# Recognition of a DUF493 domain protein by a nanobody

The surface that the nanobody covers on its target, a DUF493 domain-containing protein from Campylobacterota, is made mostly of two helical stretches and the neighbouring loops. It presents a mixture of aliphatic, polar and charged side chains.

Target sequence: MGYTNLTCQKLELNYPCVWKYKLIIKSDANIQTIIKQTISNRKHKGLTTNKSSKGKFVSYLVETQVQDEEDRLNLHRIFSNHKDIKMII

Starting nanobody: QVQLVESGGALVQPGGSLRLSCAASGFTSSSYLVRWYRQAPGKEREWVAGMYTGYPNPSYEDSVKGRFTISRDDARNTVYLQMNSLKPEDTAVYYCNVDSRGNYWGQGTQVTVSS

Co-folded model of the target and the binder:
């Protein structure tokens, strides 16, 4: 449970802070629908950053303010649990 | 453990209104996503509406926007779905979903819109 982001950096985070999630999304999925279903109406910035013509995935970078470690990890889990999000990098 | 109990589903005529409730217990997270889903017979479950605690301006599926309103009562730890201008196509079992430290679902409540 908390082994995501097991780098030595986690003890140095000062909350609240802006965090970036790089979502790897199935290319046939609707990104706007995914954002509504995960971020909902949290303030955020989003940008499609990569579109692999060889793979069936696109990357989408989401920046949002996270309030504490629980908030950051919960949002990570919300993304990971979405059927159209393959992974988070 | 977290438990979600939906209520308020009923038979209503087209054009009518209904308010669904989702009572949560065993839940102590400061940050979570609440959603409503629905599933009509023979169809896949579809997302209807969602809100993150602490943020205004919930999000809605296009077909219900302007007719349905999701809201939360912090004192009662209860989430609502106000459904106005109901149509036969809104007939479904409605499910409450909370996503936080885990992904939790209620049992569903039946809404039937028919003459």
């Amino acid at each position: 449970m908390g082994y995501t982001n097991l780098t030595c950096q986690k003890l140095e985070l000062n909350y609240p802070c802006v965090w970036k999630y790089k979502l790897i999304i199935k290319s046939d999925a609707n990104i706007q629908t995914i954002i509504k279903q995960t971020i909902s109406n949290r303030k955020h910035k989003g940008l499609t950053t990569n579109k692999s013509s060889k793979g069936k995935f696109v990357s989408y970078l989401v920046e949002t303010q996270v309030q504490d470690e629980e908030d950051r990890l919960n949002l990570h889990r919300i993304f990971s649990n979405h059927k159209d999000i393959k992974m988070i990098i | 453990q977290v438990q979600l109990v939906e209520s308020g589903g009923a038979l209503v005529q087209p054009g009518g209104s209904l308010r669904l409730s989702c009572a949560a217990s065993g839940f102590t997270s400061s940050s979570y996503l609440v959603r409503w889903y629905r599933q009509a017979p023979g169809k896949e479950r579809e997302w209807v509406a969602g809100m993150y605690t602490g943020y205004p301006n919930p999000s809605y599926e296009d077909s219900v926007k302007g007719r349905f309103t999701i809201s939360r009562d912090d004192a009662r730890n209860t989430v609502y779905l106000q459904m106005n201008s109901l149509k036969p196509e809104d007939t479904a079992v409605y499910y409450c979903n909370v996503d936080s430290r885990g992904n939790y679902w209620g049992q569903g409540t039946q809404v039937t819109v028919s003459s």

Numbering runs sequentially along each chain and follows no antibody scheme. All structures and binding changes described here are computed predictions, not measurements.

One target helix contributes Lys36 to Ile39 and leads into the loop of Ser40, Asn41 and Arg42. The other contributes residues from Glu70 to Asn81. In each round, a nanobody mutation is compared with the reference, the best design up to that point.

## 1. Ser59Tyr

Ser59Tyr, in CDR2, is predicted to weaken binding. In the reference, Ser59 lies against the target's Lys36 and hydrogen-bonds to its backbone and to Ser40. Tyrosine also has a hydroxyl, but carries it at the end of a bulky ring, probably too far out to make these close bonds. The variant cannot be placed reliably on the target, and Ser59 stays.

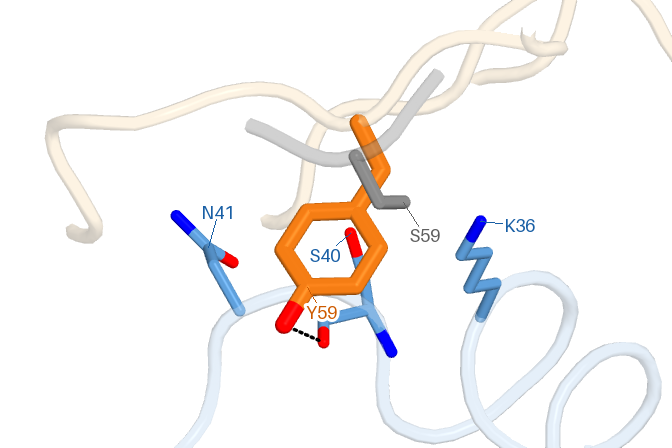
Ser59Tyr near the target's Lys36, Ser40 and Asn41, with the old side chain gray, the new one orange and target residues blue. Dashes in these pictures mark polar contacts in a single prediction; some don't hold up in repeat predictions, and the text doesn't count them.

## 2. Arg101Lys

According to the prediction, the Arg101Lys variant binds about as well as the reference. Arg101, in CDR3, forms a salt bridge with the target's Glu70. Lysine preserves the positive charge, which may be enough, although the variant's position is too uncertain to show whether the bridge survives. Arginine is retained.

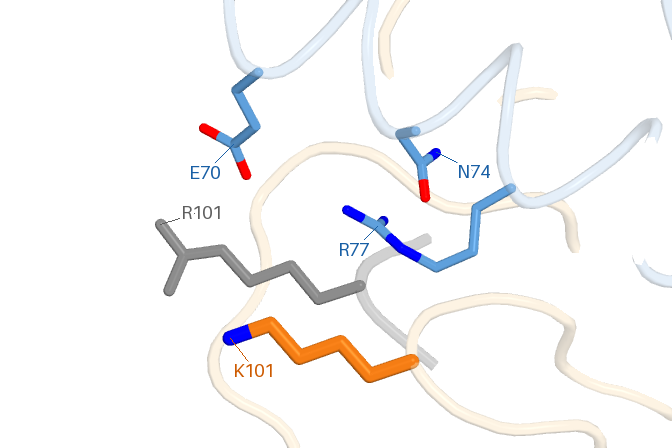
Arg101Lys with the target's Glu70, Asn74 and Arg77.

## 3. Tyr52Pro

In the Tyr52Pro variant, predicted recognition of the target is poorer than in the reference. The ring of Tyr52, in CDR2, rests against the target's Arg42 and Ile78. Proline offers much less surface and restricts the backbone, and either effect could explain the loss. No dependable binding arrangement emerges, and the mutation is dropped.

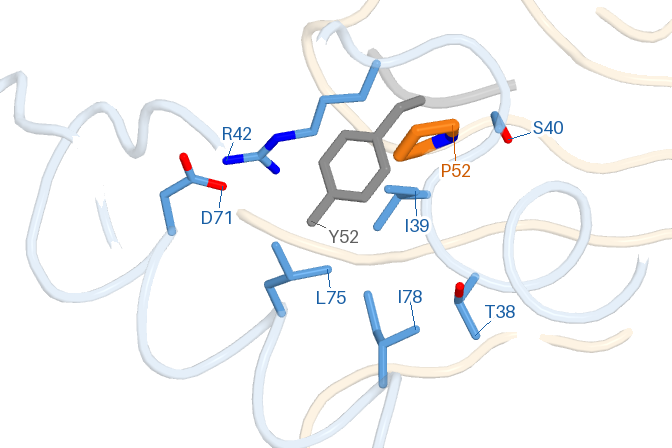
Tyr52Pro among target residues including Thr38, Arg42, Leu75 and Ile78.

## 4. Arg101Asp

For Arg101Asp, the computed verdict is weaker binding. The mutation puts a negative charge where the reference pairs a positive one with the target's Glu70. Repulsion would account for aspartate faring badly where lysine is tolerated, though the variant's own contacts are unresolved. The reference is unchanged.

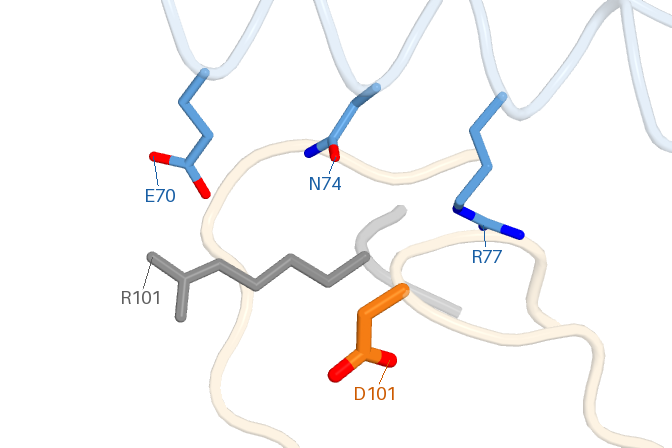
Arg101Asp with the target's Glu70, Asn74 and Arg77.

## 5. Arg35Trp

The Arg35Trp variant is predicted to bind less well than the reference. Arg35, in CDR1, donates a hydrogen bond to the backbone of the target's Gln37. A rigid indole is unlikely to reproduce the reach of the flexible arginine and may crowd its neighbours. The modelled complex is too uncertain to confirm this, and Arg35 remains.

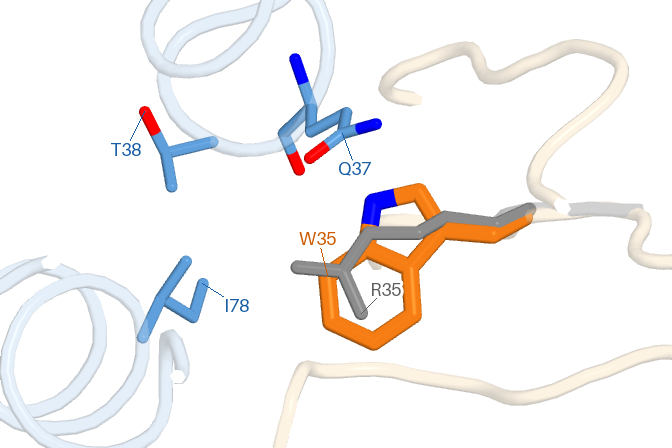
Arg35Trp, laid onto the earlier design's pose, with the target's Gln37, Thr38 and Ile78.

## 6. Asn57Val

With Asn57Val, modelled recognition falls below that of the reference. Asn57, in CDR2, only grazes the target's Asn41, and the variant has no well-defined placement, so contacts do not explain the result. Valine branches close to the backbone and may disfavor the local shape of the loop. It is not adopted.

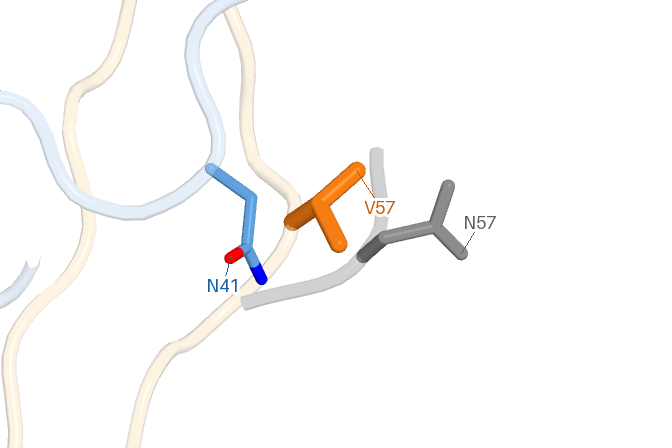
Asn57Val beside the target's Asn41.

## 7. Leu33Thr

Leu33Thr lowers the predicted affinity. Leu33, in CDR1, makes a hydrophobic contact with the target's Ile78. Threonine is shorter and more polar, and would presumably cover that aliphatic side chain less well, although where this variant sits is uncertain. Leucine is kept.

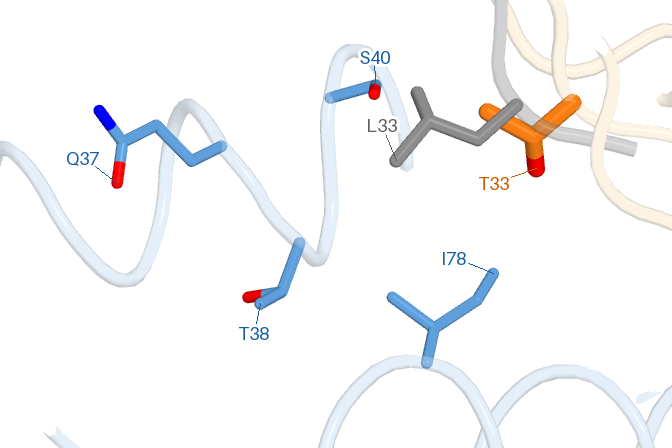
Leu33Thr with the target's Gln37, Thr38, Ser40 and Ile78.

## 8. Pro58Gly

By the prediction, the Pro58Gly variant binds better than the reference. Both proline and glycine merely brush the target's Asn41. The gain appears elsewhere in CDR2, where Tyr52 acquires a hydrogen bond to the backbone of the target's Thr38. Removing the proline ring plausibly frees the loop to settle against the target. This variant becomes the reference.

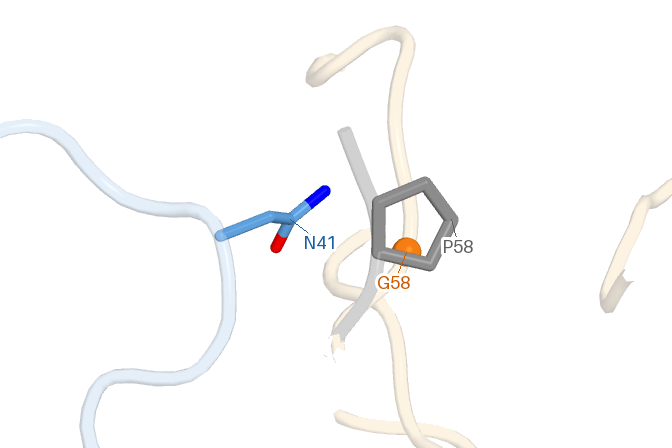
Pro58Gly beside the target's Asn41.

## 9. Tyr52Trp

In the Tyr52Trp variant, computed recognition is improved over the reference. Tryptophan preserves the hydrogen bond to the backbone of the target's Thr38 and the packing on Arg42 and Ile78. It gives up tyrosine's contacts with Ile39, Ser40 and Asn41, but reaches Leu75. The larger ring seems to fill this hydrophobic recess better while still supplying a hydrogen-bond donor. Trp52 is carried forward alongside Gly58.

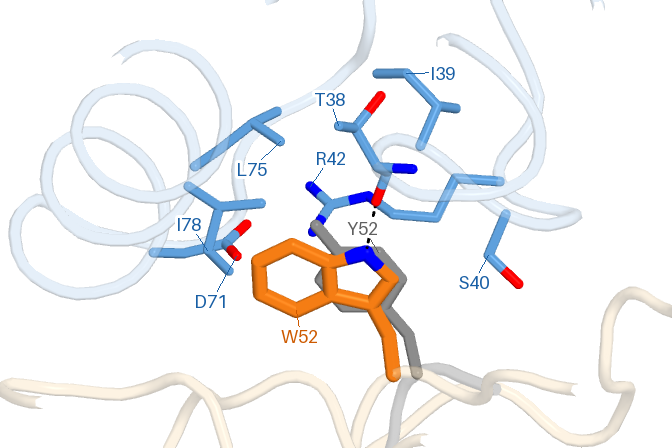
Tyr52Trp among target residues including Thr38, Arg42, Leu75 and Ile78.

## 10. Tyr55Ser

Tyr55Ser comes out worse in predicted binding. Tyr55, in CDR2, lies against the target's Arg42 and now also hydrogen-bonds to Gln67. Serine makes neither contact and bonds to Asn41 instead. That apparently does not compensate for losing a ring, which pairs well with arginine and holds the hydroxyl within reach of Gln67. Tyrosine stays.

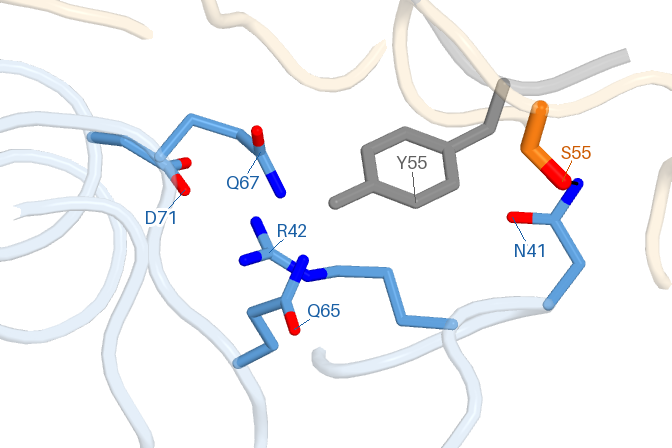
Tyr55Ser with the target's Asn41, Arg42, Gln65, Gln67 and Asp71.

## 11. Trp52Gln

According to the prediction, the Trp52Gln variant binds far worse than the reference, and it has no reliable position on the target. Glutamine could in principle donate a hydrogen bond to the target's Thr38, but it lacks the broad face that tryptophan presents to Arg42, Leu75 and Ile78. Together with the proline and tyrosine results, this suggests that the site needs a large aromatic ring. Trp52 is retained.

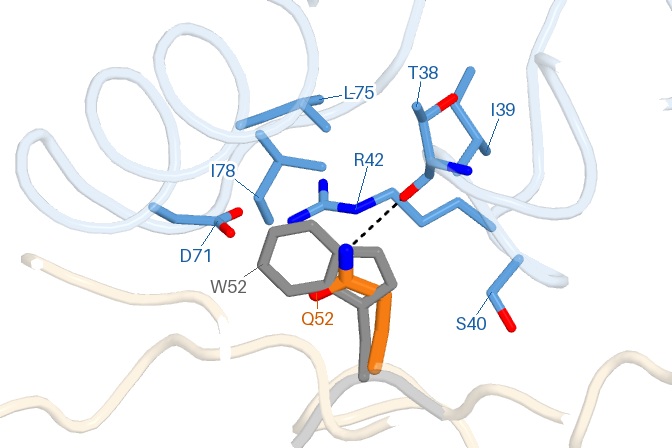
Trp52Gln among target residues including Thr38, Arg42, Leu75 and Ile78.

## 12. Tyr55Asp

In the Tyr55Asp variant, recognition is expected to be poorer than in the reference. A carboxylate might seem a natural partner for the target's Arg42, but no salt bridge forms. The short aspartate only rests against Asn41, and tyrosine's contacts with Arg42 and Gln67 are lost. Reach and shape appear to matter more here than charge, and the mutation is set aside.

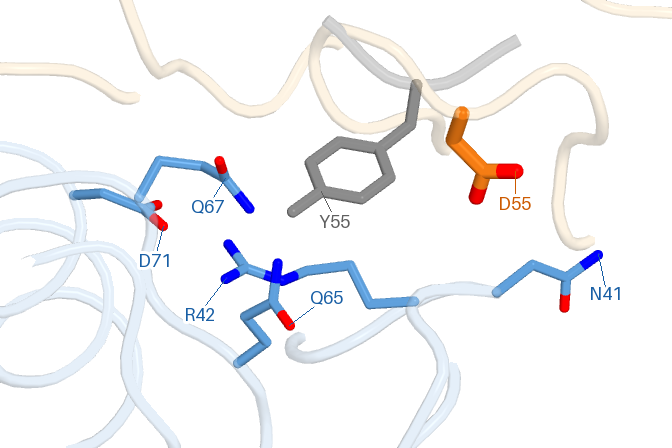
Tyr55Asp with the target's Asn41, Arg42, Gln65, Gln67 and Asp71.

## 13. Asp99Arg

For Asp99Arg, in CDR3, the prediction is stronger binding. Aspartate forms a salt bridge with the target's Arg77 and touches Ile78. Arginine sacrifices the bridge, but its long side chain lies along both Ile78 and Asn81.

The surrounding contacts shift as well. The nanobody's Arg101 loses its salt bridge with Glu70 and packs against Arg77, while Ser100 loses a backbone hydrogen bond to Arg77. Ser29 exchanges its hydrogen bond to Glu70 for simple packing, and Trp52 gains contact with Asn74. Broader packing along the helix may outweigh the lost polar interactions, since exposed salt bridges often contribute little. Arg99 joins the reference.

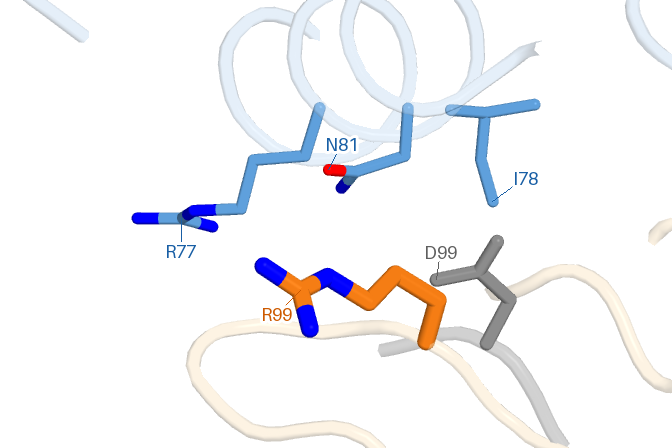
Asp99Arg with the target's Arg77, Ile78 and Asn81.

## 14. Thr28Asn

The Thr28Asn variant is predicted to bind much as the reference does. Thr28, in CDR1, makes only glancing contact with the target's Glu70, and asparagine finds no consistent partner. The position seems to lie at the rim of the interface, where exchanging small polar residues matters little. Threonine remains.

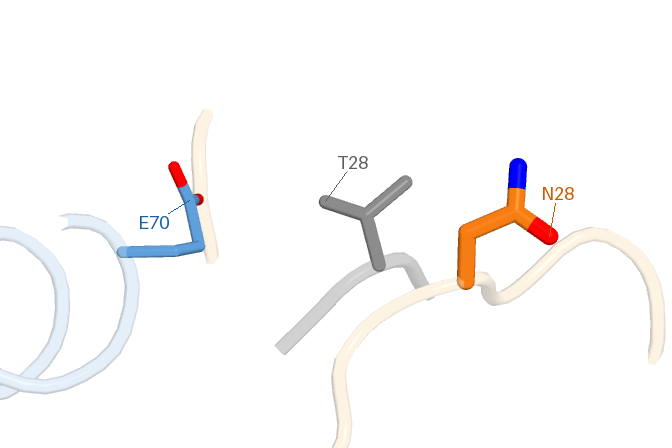
Thr28Asn near the target's Glu70.

## 15. Tyr55Leu

With Tyr55Leu, computed recognition is poorer than in the reference. By this stage Tyr55 packs on the target's Arg42 and hydrogen-bonds to Arg42, Gln67 and the backbone of Gln65, while its own backbone bonds to Asn41. Leucine packs against Asn41 and Arg42 but makes none of these bonds. Elsewhere, Ser100 regains its bond to Arg77 and Trp52 loses contact with Asn74.

Hydrophobic bulk alone thus appears insufficient, just as a hydroxyl alone does in serine. Tyrosine, which combines the two, is kept.

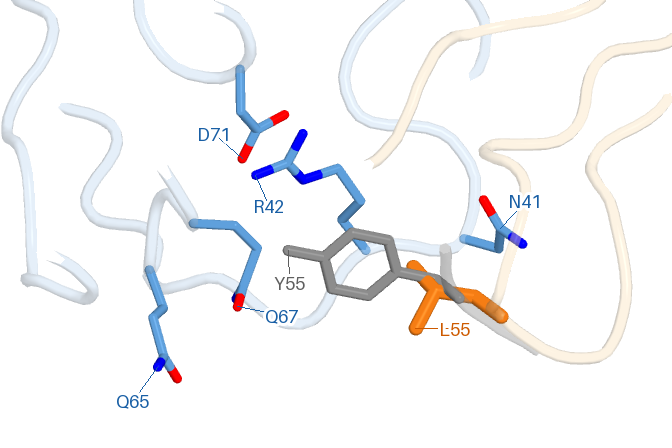
Tyr55Leu with the target's Asn41, Arg42, Gln65, Gln67 and Asp71.

## 16. Asn57Gly

Asn57Gly raises the predicted affinity. Asparagine and glycine both hydrogen-bond through their backbone to the target's Asn41, so the contacts do not account for the gain. Glycine may adopt the required loop conformation more easily, which would also fit the loss with the more restricted valine, although that was tried in an earlier reference. Gly57 is adopted.

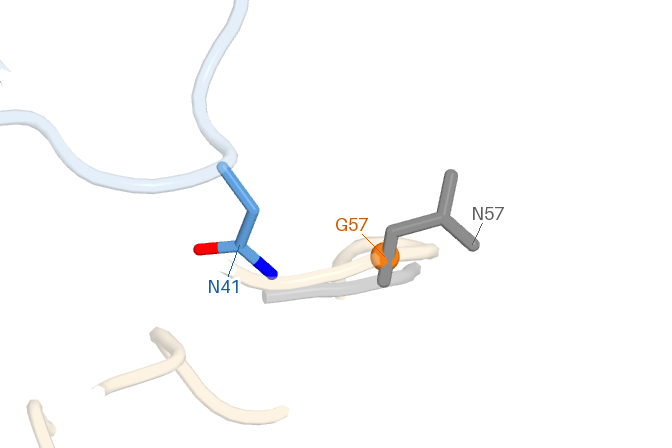
Asn57Gly beside the target's Asn41.

## What the target asks of a binder

The best design combines Tyr52Trp, Asn57Gly, Pro58Gly and Asp99Arg. It is predicted to bind far better than the starting nanobody, and its interface is modelled with confidence.

Final nanobody: QVQLVESGGALVQPGGSLRLSCAASGFTSSSYLVRWYRQAPGKEREWVAGMWTGYPGGSYEDSVKGRFTISRDDARNTVYLQMNSLKPEDTAVYYCNVRSRGNYWGQGTQVTVSS

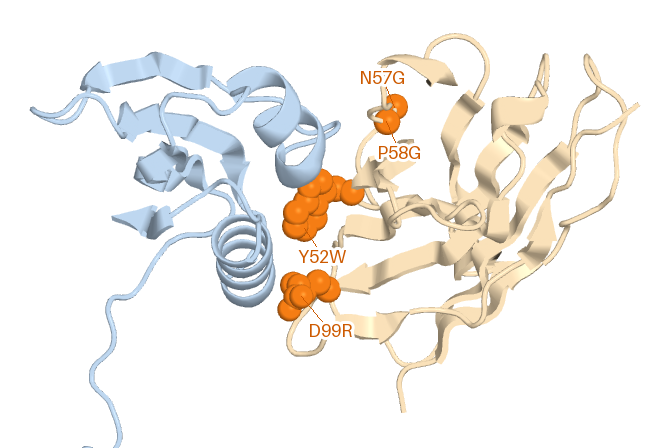
The final complex, with the target pale blue, the nanobody pale orange and the side chains that differ from the start as orange spheres.

The predictions favor an interface built on CDR2. Position 52 does best with tryptophan, which in the final design packs against the target's Arg42, Asn74, Leu75 and Ile78 and hydrogen-bonds to the backbone of Thr38 and Ile39. Position 55 favors tyrosine, with its ring on Arg42 and its hydroxyl near Gln67. Glycines at 57 and 58 seem to accommodate a loop that binds Ser40 and Asn41 largely through its backbone. Serine suits position 59, close against Lys36 and Ser40, and the framework residues Trp47 and Asp62, never varied, add packing and a salt bridge at Lys36.

The target's Ile78 is best covered by long or hydrophobic side chains, with Leu33 and Arg99 joining Trp52. Salt bridges to the target's Glu70 and Arg77 appear dispensable: the final design has neither, and even leaves Arg101 close to the like-charged Arg77.

The predictions disfavor proline or glutamine at 52, serine, aspartate or leucine at 55, valine at 57 and proline at 58. In the starting design they also disfavor threonine at 33, aspartate at 101 and the bulky rings tried at 35 and 59.